# Nanobody substitutions against a YgiT-type zinc finger protein

The target is a YgiT-type zinc finger domain-containing protein from Lentisphaerota.

Target sequence: MICDNCGKNRAFKRKMTHSYGKGKNLVLIENIPVIDCPDCGEQVLTSDTLKEIENIRKGGDKQLKQRFIPVAQFA

Starting nanobody (both chains are numbered sequentially): QVQLQESGGGLVQAGGSLRLSCAASERISSFARIGWFRQAPGREREFLAQIEISTGSTYYAESVKDRTTISRDNAKNTVYLEMNNLNADDTGIYFCAAYQDVGGGWGIRVAYWGQGTQVTVSS

Modelled complex:
């Protein structure tokens, strides 16, 4: 698809994972839809996607999926 | 929330010119870049021009670069598109979009789109 930044027809849709918080408050958000251009490095999400991310970060009453993650620590 | 409002569209005769305005609801210095796009019926949206806000650097689509100018007025919080020598292929809905860093170390931008302004070129 056409890149909104450089105009080349090399942009593509992909899913990304991003995390926020630390320690016991770490939250992963998976499957965030983004448009990625390999030629100029631009990564863009829609304002609707950003609103969804902000709603997740506020917590609300949604129950998040829980997973066990092994943790390594330096002393 | 960021809002963009395009204005200056309407009916223009072939060979004429257009001058569109994109007014932002916040200072344009908060954006990395602002661009202009257009969409004809049944076609994909087409990039026309963009301006990097911090540097003033501009970039134009090859198909329109010889007759198109993007500019900004920081005091008016507005970005402009001027295009000359219009023809029927220039008919469509013209949109501005502003790109802002999400922040928080994400390394990603969010795009905000205006609702668009119709430009119709008659012969």
């Amino acid at each position: 698809m056409i890149c909104d930044n450089c105009g080349k027809n090399r942009a593509f849709k992909r899913k990304m994972t991003h995390s926020y918080g630390k320690g016991k408050n770490l939250v992963l958000i998976e499957n965030i839809p983004v448009i990625d251009c390999p030629d100029c490095g631009e990564q863009v999400l829609t304002s609707d996607t950003l609103k969804e991310i902000e709603n997740i970060r506020k917590g609300g009453d949604k129950q998040l999926k829980q997973r066990f993650i092994p943790v390594a620590q330096f002393a | 929330q960021v809002q963009l409002q395009e204005s200056g569209g309407g009916l223009v005769q072939a060979g004429g010119s257009l001058r569109l305005s994109c007014a932002a609801s916040e200072r344009i210095s908060s954006f990395a870049r602002i661009g202009w796009f257009r969409q004809a019926p049944g076609r994909e949206r087409e990039f026309l021009a963009q301006i990097e806000i911090s540097t003033g650097s501009t970039y134009y689509a090859e198909s329109v670069k010889d007759r198109t100018t993007i500019s900004r007025d920081n005091a008016k919080n507005t970005v402009y598109l001027e295009m000359n020598n219009l023809n029927a292929d220039d008919t469509g809905i013209y949109f501005c979009a502003a790109y802002q860093d999400v922040g928080g170390g994400w390394g990603i931008r969010v795009a905000y789109w205006g609702q668009g302004t119709q430009v119709t070129v008659s012969s």

All structures and binding effects here are computed predictions, not experimental findings.

## CDR3 and the target strand around Leu45

The first mutant combines Y59F, V102A and R109K. The binder's Tyr59 touches target Cys6 and hydrogen-bonds to its backbone, Val102 rests on target Leu50, and Arg109 forms a salt bridge with target Glu42 and backbone hydrogen bonds with Gln43 and Leu45.

The combination makes predicted binding stronger and becomes the running best. Phe59 keeps the Cys6 packing, Ala102 only grazes the target, and Lys109 retains just the backbone bonds. The lost contacts look dispensable, but nothing in the contacts explains the gain.

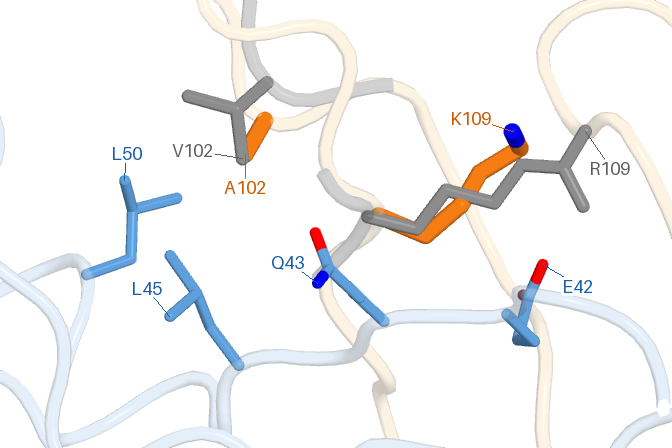
R109K and V102A near target Glu42, Gln43, Leu45 and Leu50, with old side chains gray, new ones orange and target residues blue. Only one of the repeated predictions is pictured each time, with dashes for its possible hydrogen bonds; the text follows the consensus of the predictions, so the two can differ.

Next come F59L, K109P and A111V. Phe59 lies against target Cys6, while Lys109 and Ala111 pair with the target's backbone at Gln43 and Leu45.

Predicted affinity turns out far lower, and no reliable binding pose emerges. Proline is the likeliest culprit, since it lacks the amide hydrogen that strand pairing uses.

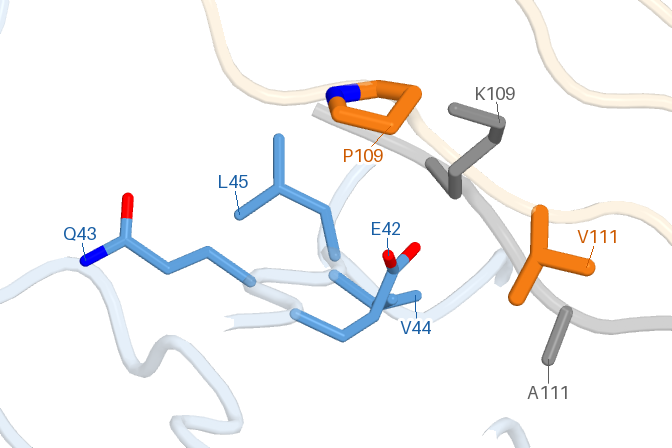
A111V and K109P beside target Glu42 through Leu45.

K109R restores the starting residue in that paired stretch, and V110L enlarges a side chain sitting against target Ser47 and Leu50.

On this prediction, the pair would make binding much weaker, with no dependable pose. The starting design accommodates Arg109, so suspicion falls on Leu110, which may fit poorly against the target helix.

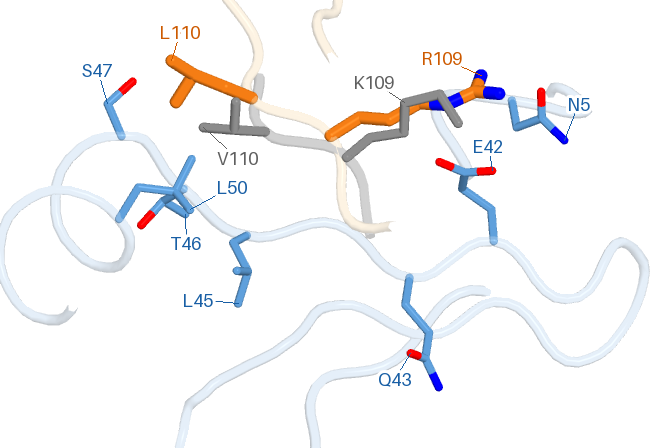
V110L and K109R with target Glu42, Gln43, Leu45, Ser47 and Leu50.

The following mutant carries I108R, V110D and A111S. Ile108 covers target Val34, Gln43, Val44 and Leu45, Val110 meets Ser47 and Leu50, and Ala111 bonds to the Leu45 backbone.

With these engineered in, the target is expected to find the binder a far looser partner. The complex cannot be placed with confidence, plausibly because burying charges against this largely hydrophobic surface is costly.

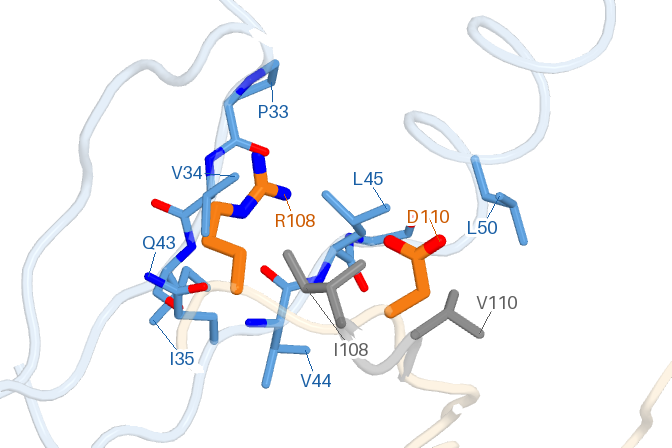
I108R and V110D, overlaid on the earlier design's pose, near target Val34, Val44, Leu45 and Leu50.

F59Y, I108G and A111R change the ring on target Cys6, the side chain covering Val34 and Leu45, and the alanine paired with Leu45.

They make modelled binding weaker. Tyr59 still touches Cys6. Arg111 keeps the backbone bond, reaches target Val44 and forms a salt bridge with Asp4, while binder Trp106 gains a hydrogen bond to target Tyr20. Gly108, however, only brushes Gln43, and the lost packing probably outweighs those additions.

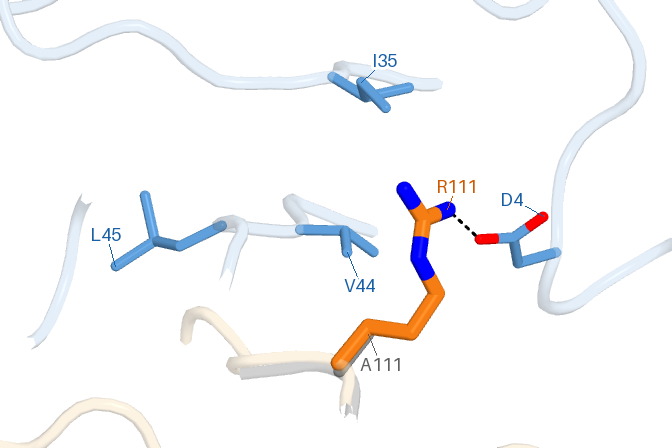
A111R with target Asp4, Ile35, Val44 and Leu45.

Y99L, G104T and I108K are tested together. Tyr99 hydrogen-bonds to target Asp4 and leans on Asp4 and Val44, Gly104 skims His18, and Ile108 covers the strands around Leu45.

Computed affinity comes out far lower, without a credible pose. Removing an aromatic ring and putting a charge on the hydrophobic patch could each contribute.

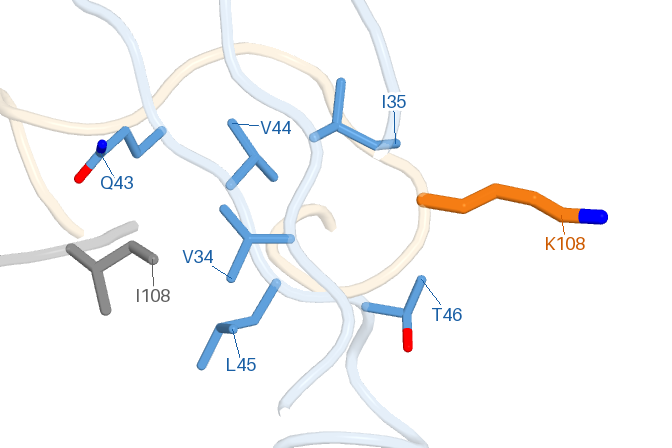
I108K, overlaid on the earlier design's pose, beside target Val34, Gln43, Val44 and Leu45.

F59Y returns alongside G104K and V110A. The outgoing residues touch target Cys6, His18 (faintly), and Ser47 and Leu50, respectively.

The prediction is that these would make binding much weaker, and no trustworthy pose is found. Tyr59 is compatible with docking in other designs, so lost packing at 110 or the lysine at 104 is the more likely cause.

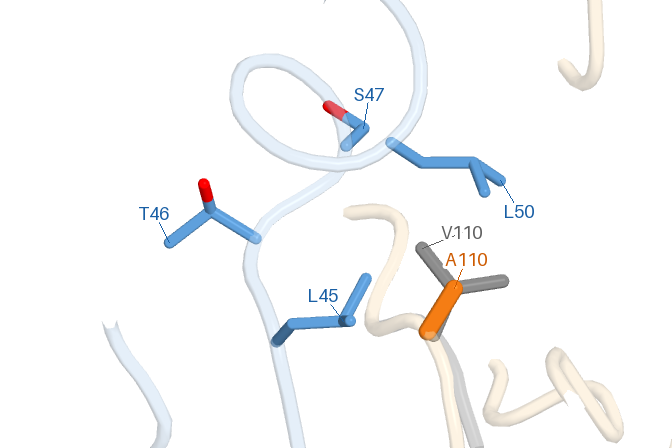
V110A near target Leu45, Thr46, Ser47 and Leu50.

## The target's N-terminal loop and hydrophobic face

R33H, W106T and I108L span both regions. Arg33 hydrogen-bonds to target Asn5 and forms a salt bridge with Glu42. Trp106 spreads across target Met16, His18, Tyr20, Ile32, Val34 and Leu45, beside the patch under Ile108.

The target is predicted to find this mutant a much looser partner, with no clear docking arrangement. Threonine cannot cover what an indole ring does, which is a plausible cause, though the other substitutions may share the blame.

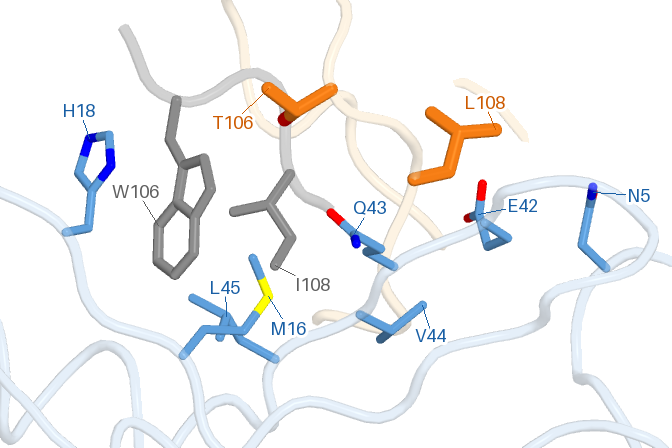
I108L and W106T, overlaid on the earlier design's pose, with target Met16, His18, Gln43 and Leu45.

E52R and Y99F come next. Glu52 in CDR2 has no lasting target contact, and Tyr99 packs against target Asp4 and Val44 while hydrogen-bonding to Asp4.

The pair makes predicted binding stronger, and both substitutions join the running best. Arg52 hydrogen-bonds to target Asn5, and Phe99 keeps the packing without the hydroxyl. In the binder's framework, Glu44 now engages target Ile2 and Trp113 meets Asp4. A positive charge may suit this acidic neighbourhood better than glutamate, but neither substitution is tested alone.

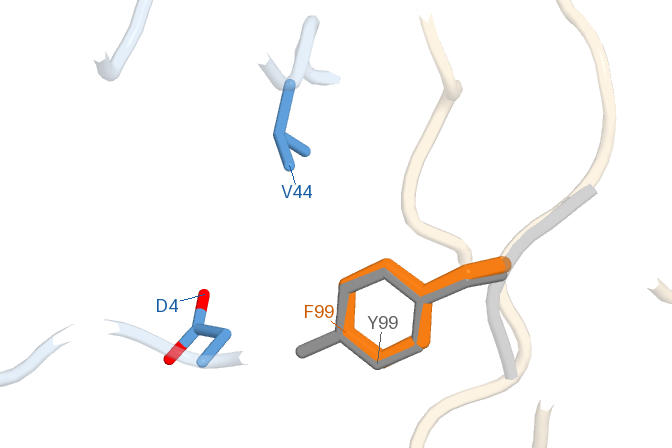
Y99F against target Asp4 and Val44.

K109Y and V110R alter the lysine paired with target Gln43 and Leu45 and the valine against Ser47 and Leu50.

Expected affinity turns out far lower, with no convincing pose. Tyrosine can still make backbone bonds, so a long, charged arginine in the valine's place is the more obvious suspect.

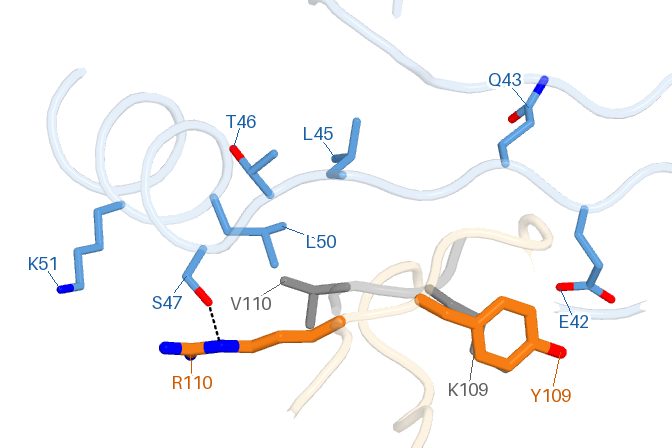
K109Y and V110R near target Glu42, Gln43, Leu45, Leu50 and Lys51.

R33N and R52N replace two arginines that hydrogen-bond to target Asn5. Arg33 also bonds to the Asp4 backbone and pairs with Glu42.

By this prediction, they would make binding much weaker, leaving the pose unresolved. Asparagine is shorter and neutral, so it probably cannot maintain the same polar network.

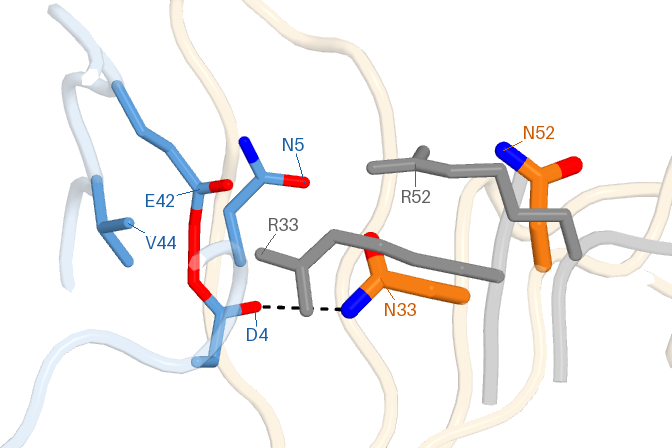
R33N and R52N with target Asp4, Asn5, Glu42 and Val44.

## The flanks at target Cys6 and the helix

F59L and Y112N remove the aromatic rings lying against target Cys6 and Ser47, respectively.

With both built in, the target should find the binder a far looser partner, according to the model. Leu59 still contacts Cys6, but Asn112 hardly reaches Ser47, and binder Glu44 loses target Ile2. The rings may help seat the whole nanobody.

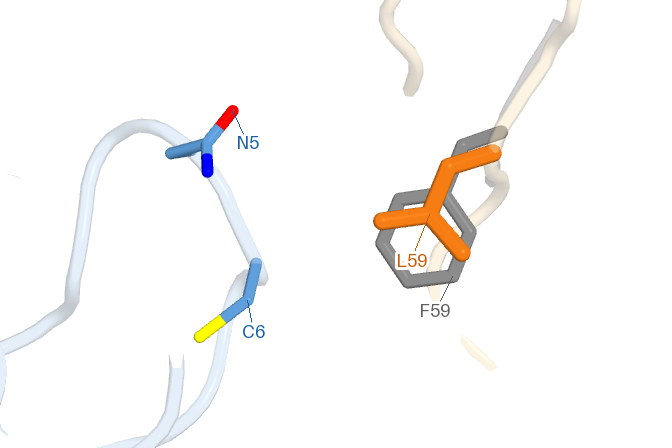
F59L beside target Asn5 and Cys6.

K109I and Y112E change the residue paired with target Gln43 and Leu45 and the ring on Ser47.

They make computed binding much weaker, and no pose is well supported. Isoleucine normally suits a strand, so trading the ring for a charge may matter more, though the two effects cannot be separated.

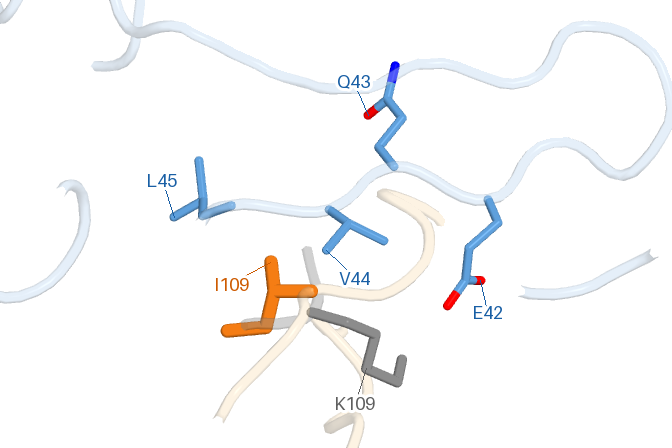
K109I, overlaid on the earlier design's pose, along target Glu42 through Leu45.

R33G, F59N and G104Y follow. Arg33 engages target Asp4, Asn5 and Glu42, Phe59 touches Cys6, and Gly104 grazes His18 and Tyr20.

Predicted affinity ends up lower. Tyr104 packs against target Ile53 and Arg57 and hydrogen-bonds to Glu54, while Asn59 bonds to the Cys6 backbone. Gly33 makes no stable contact, binder Glu44 loses target Ile2, and binder Trp106 leaves Leu45. The new contacts apparently fail to offset these losses, although the surviving pose shows that docking does not strictly require Arg33.

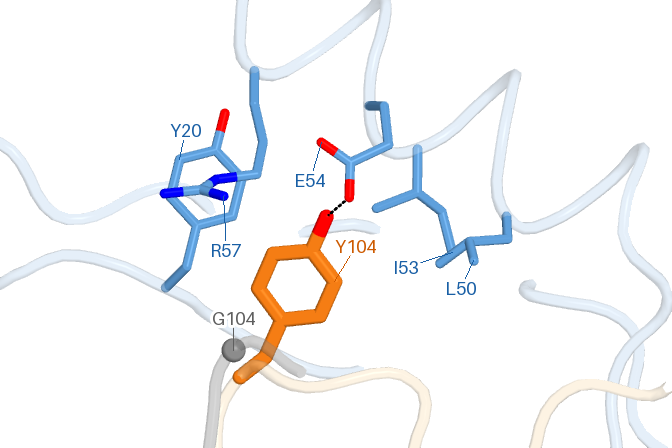
G104Y with target Tyr20, Leu50, Ile53, Glu54 and Arg57.

F59W and Y112W enlarge the rings on target Cys6 and Ser47.

On the model's reckoning, they would make binding much weaker. Trp59 exchanges Cys6 packing for a hydrogen bond to the target's Asn5 backbone, Trp112 stays on Ser47, and binder Glu44 again loses Ile2. The extra bulk may shift the binder, but the contacts hardly explain so large a drop.

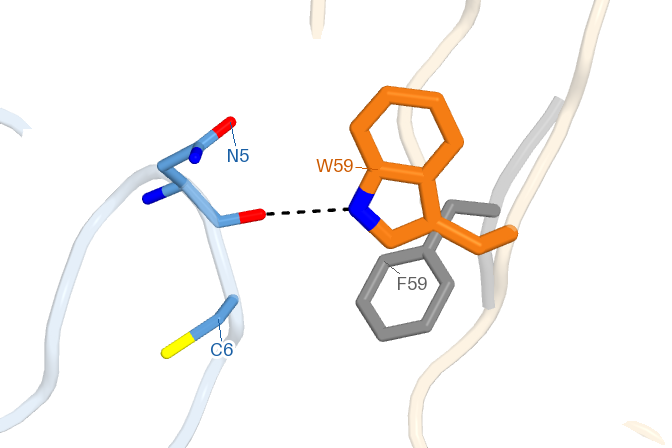
F59W near target Asn5 and Cys6.

R33K, R52N and A102S change both arginines at target Asn5, including the partner of Glu42, and an alanine that just reaches Leu45 and Leu50.

The target is expected to find this binder a much looser partner, and its placement is uncertain. Lysine keeps the charge but may not reproduce arginine's hydrogen bonds. Asn52 also appears in an earlier poorly ranked mutant, so it could contribute.

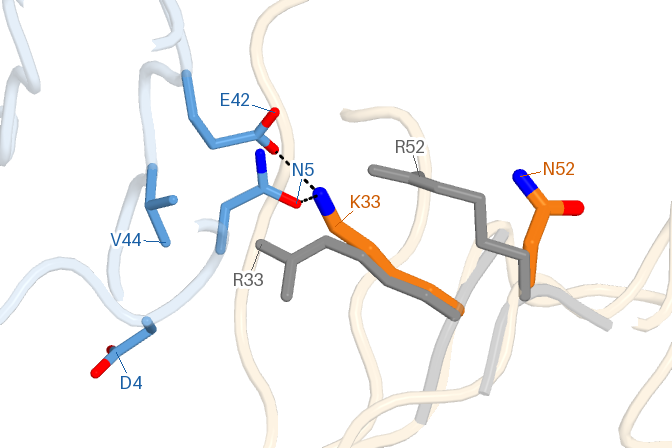
R33K and R52N with target Asp4, Asn5, Glu42 and Val44.

## What this target wants

The best design carries E52R, Y59F, Y99F, V102A and R109K. It is predicted to bind far better than the start, with moderate confidence in the modelled interface.

Final sequence: QVQLQESGGGLVQAGGSLRLSCAASERISSFARIGWFRQAPGREREFLAQIRISTGSTFYAESVKDRTTISRDNAKNTVYLEMNNLNADDTGIYFCAAFQDAGGGWGIKVAYWGQGTQVTVSS

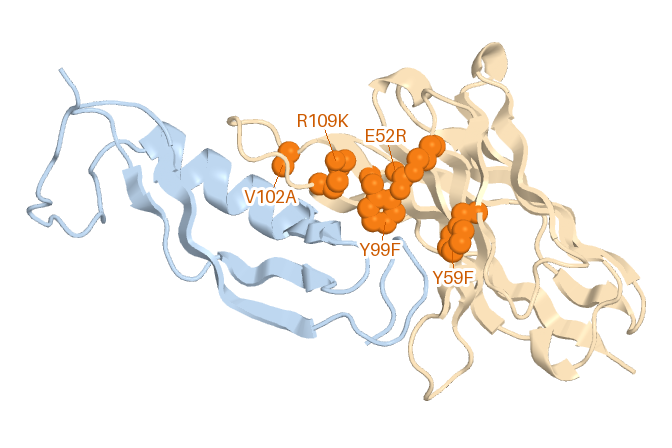
The final complex, with the target pale blue, the binder pale orange and side chains that differ from the start as orange spheres.

Every mutant combines substitutions, so preferences at single positions are inferences. The predictions favor a CDR3 that pairs its backbone with target Gln43, Leu45 and Ser47 through Lys109 and Ala111. Around that pairing they favor hydrophobic side chains: Trp106 over target Met16, His18 and Ile32, Ile108 over Val34 and Leu45, and compact Val110 against Leu50, with Tyr112 on Ser47.

At the target's N-terminal loop, they favor Arg33, Gln50 and Arg52 hydrogen-bonding to Asn5, with Arg33 also reaching Glu42. Phenylalanine suffices at binder positions 59 and 99, against target Cys6 and against Asp4 and Val44.

The predictions discourage proline in the paired strand, charges at 108 or 110, resizing Val110, shrinking Trp106 or Ile108, and replacing Tyr112 or the arginines at 33 and 52. New contacts elsewhere do not make up for disturbing this core in the mutants modelled.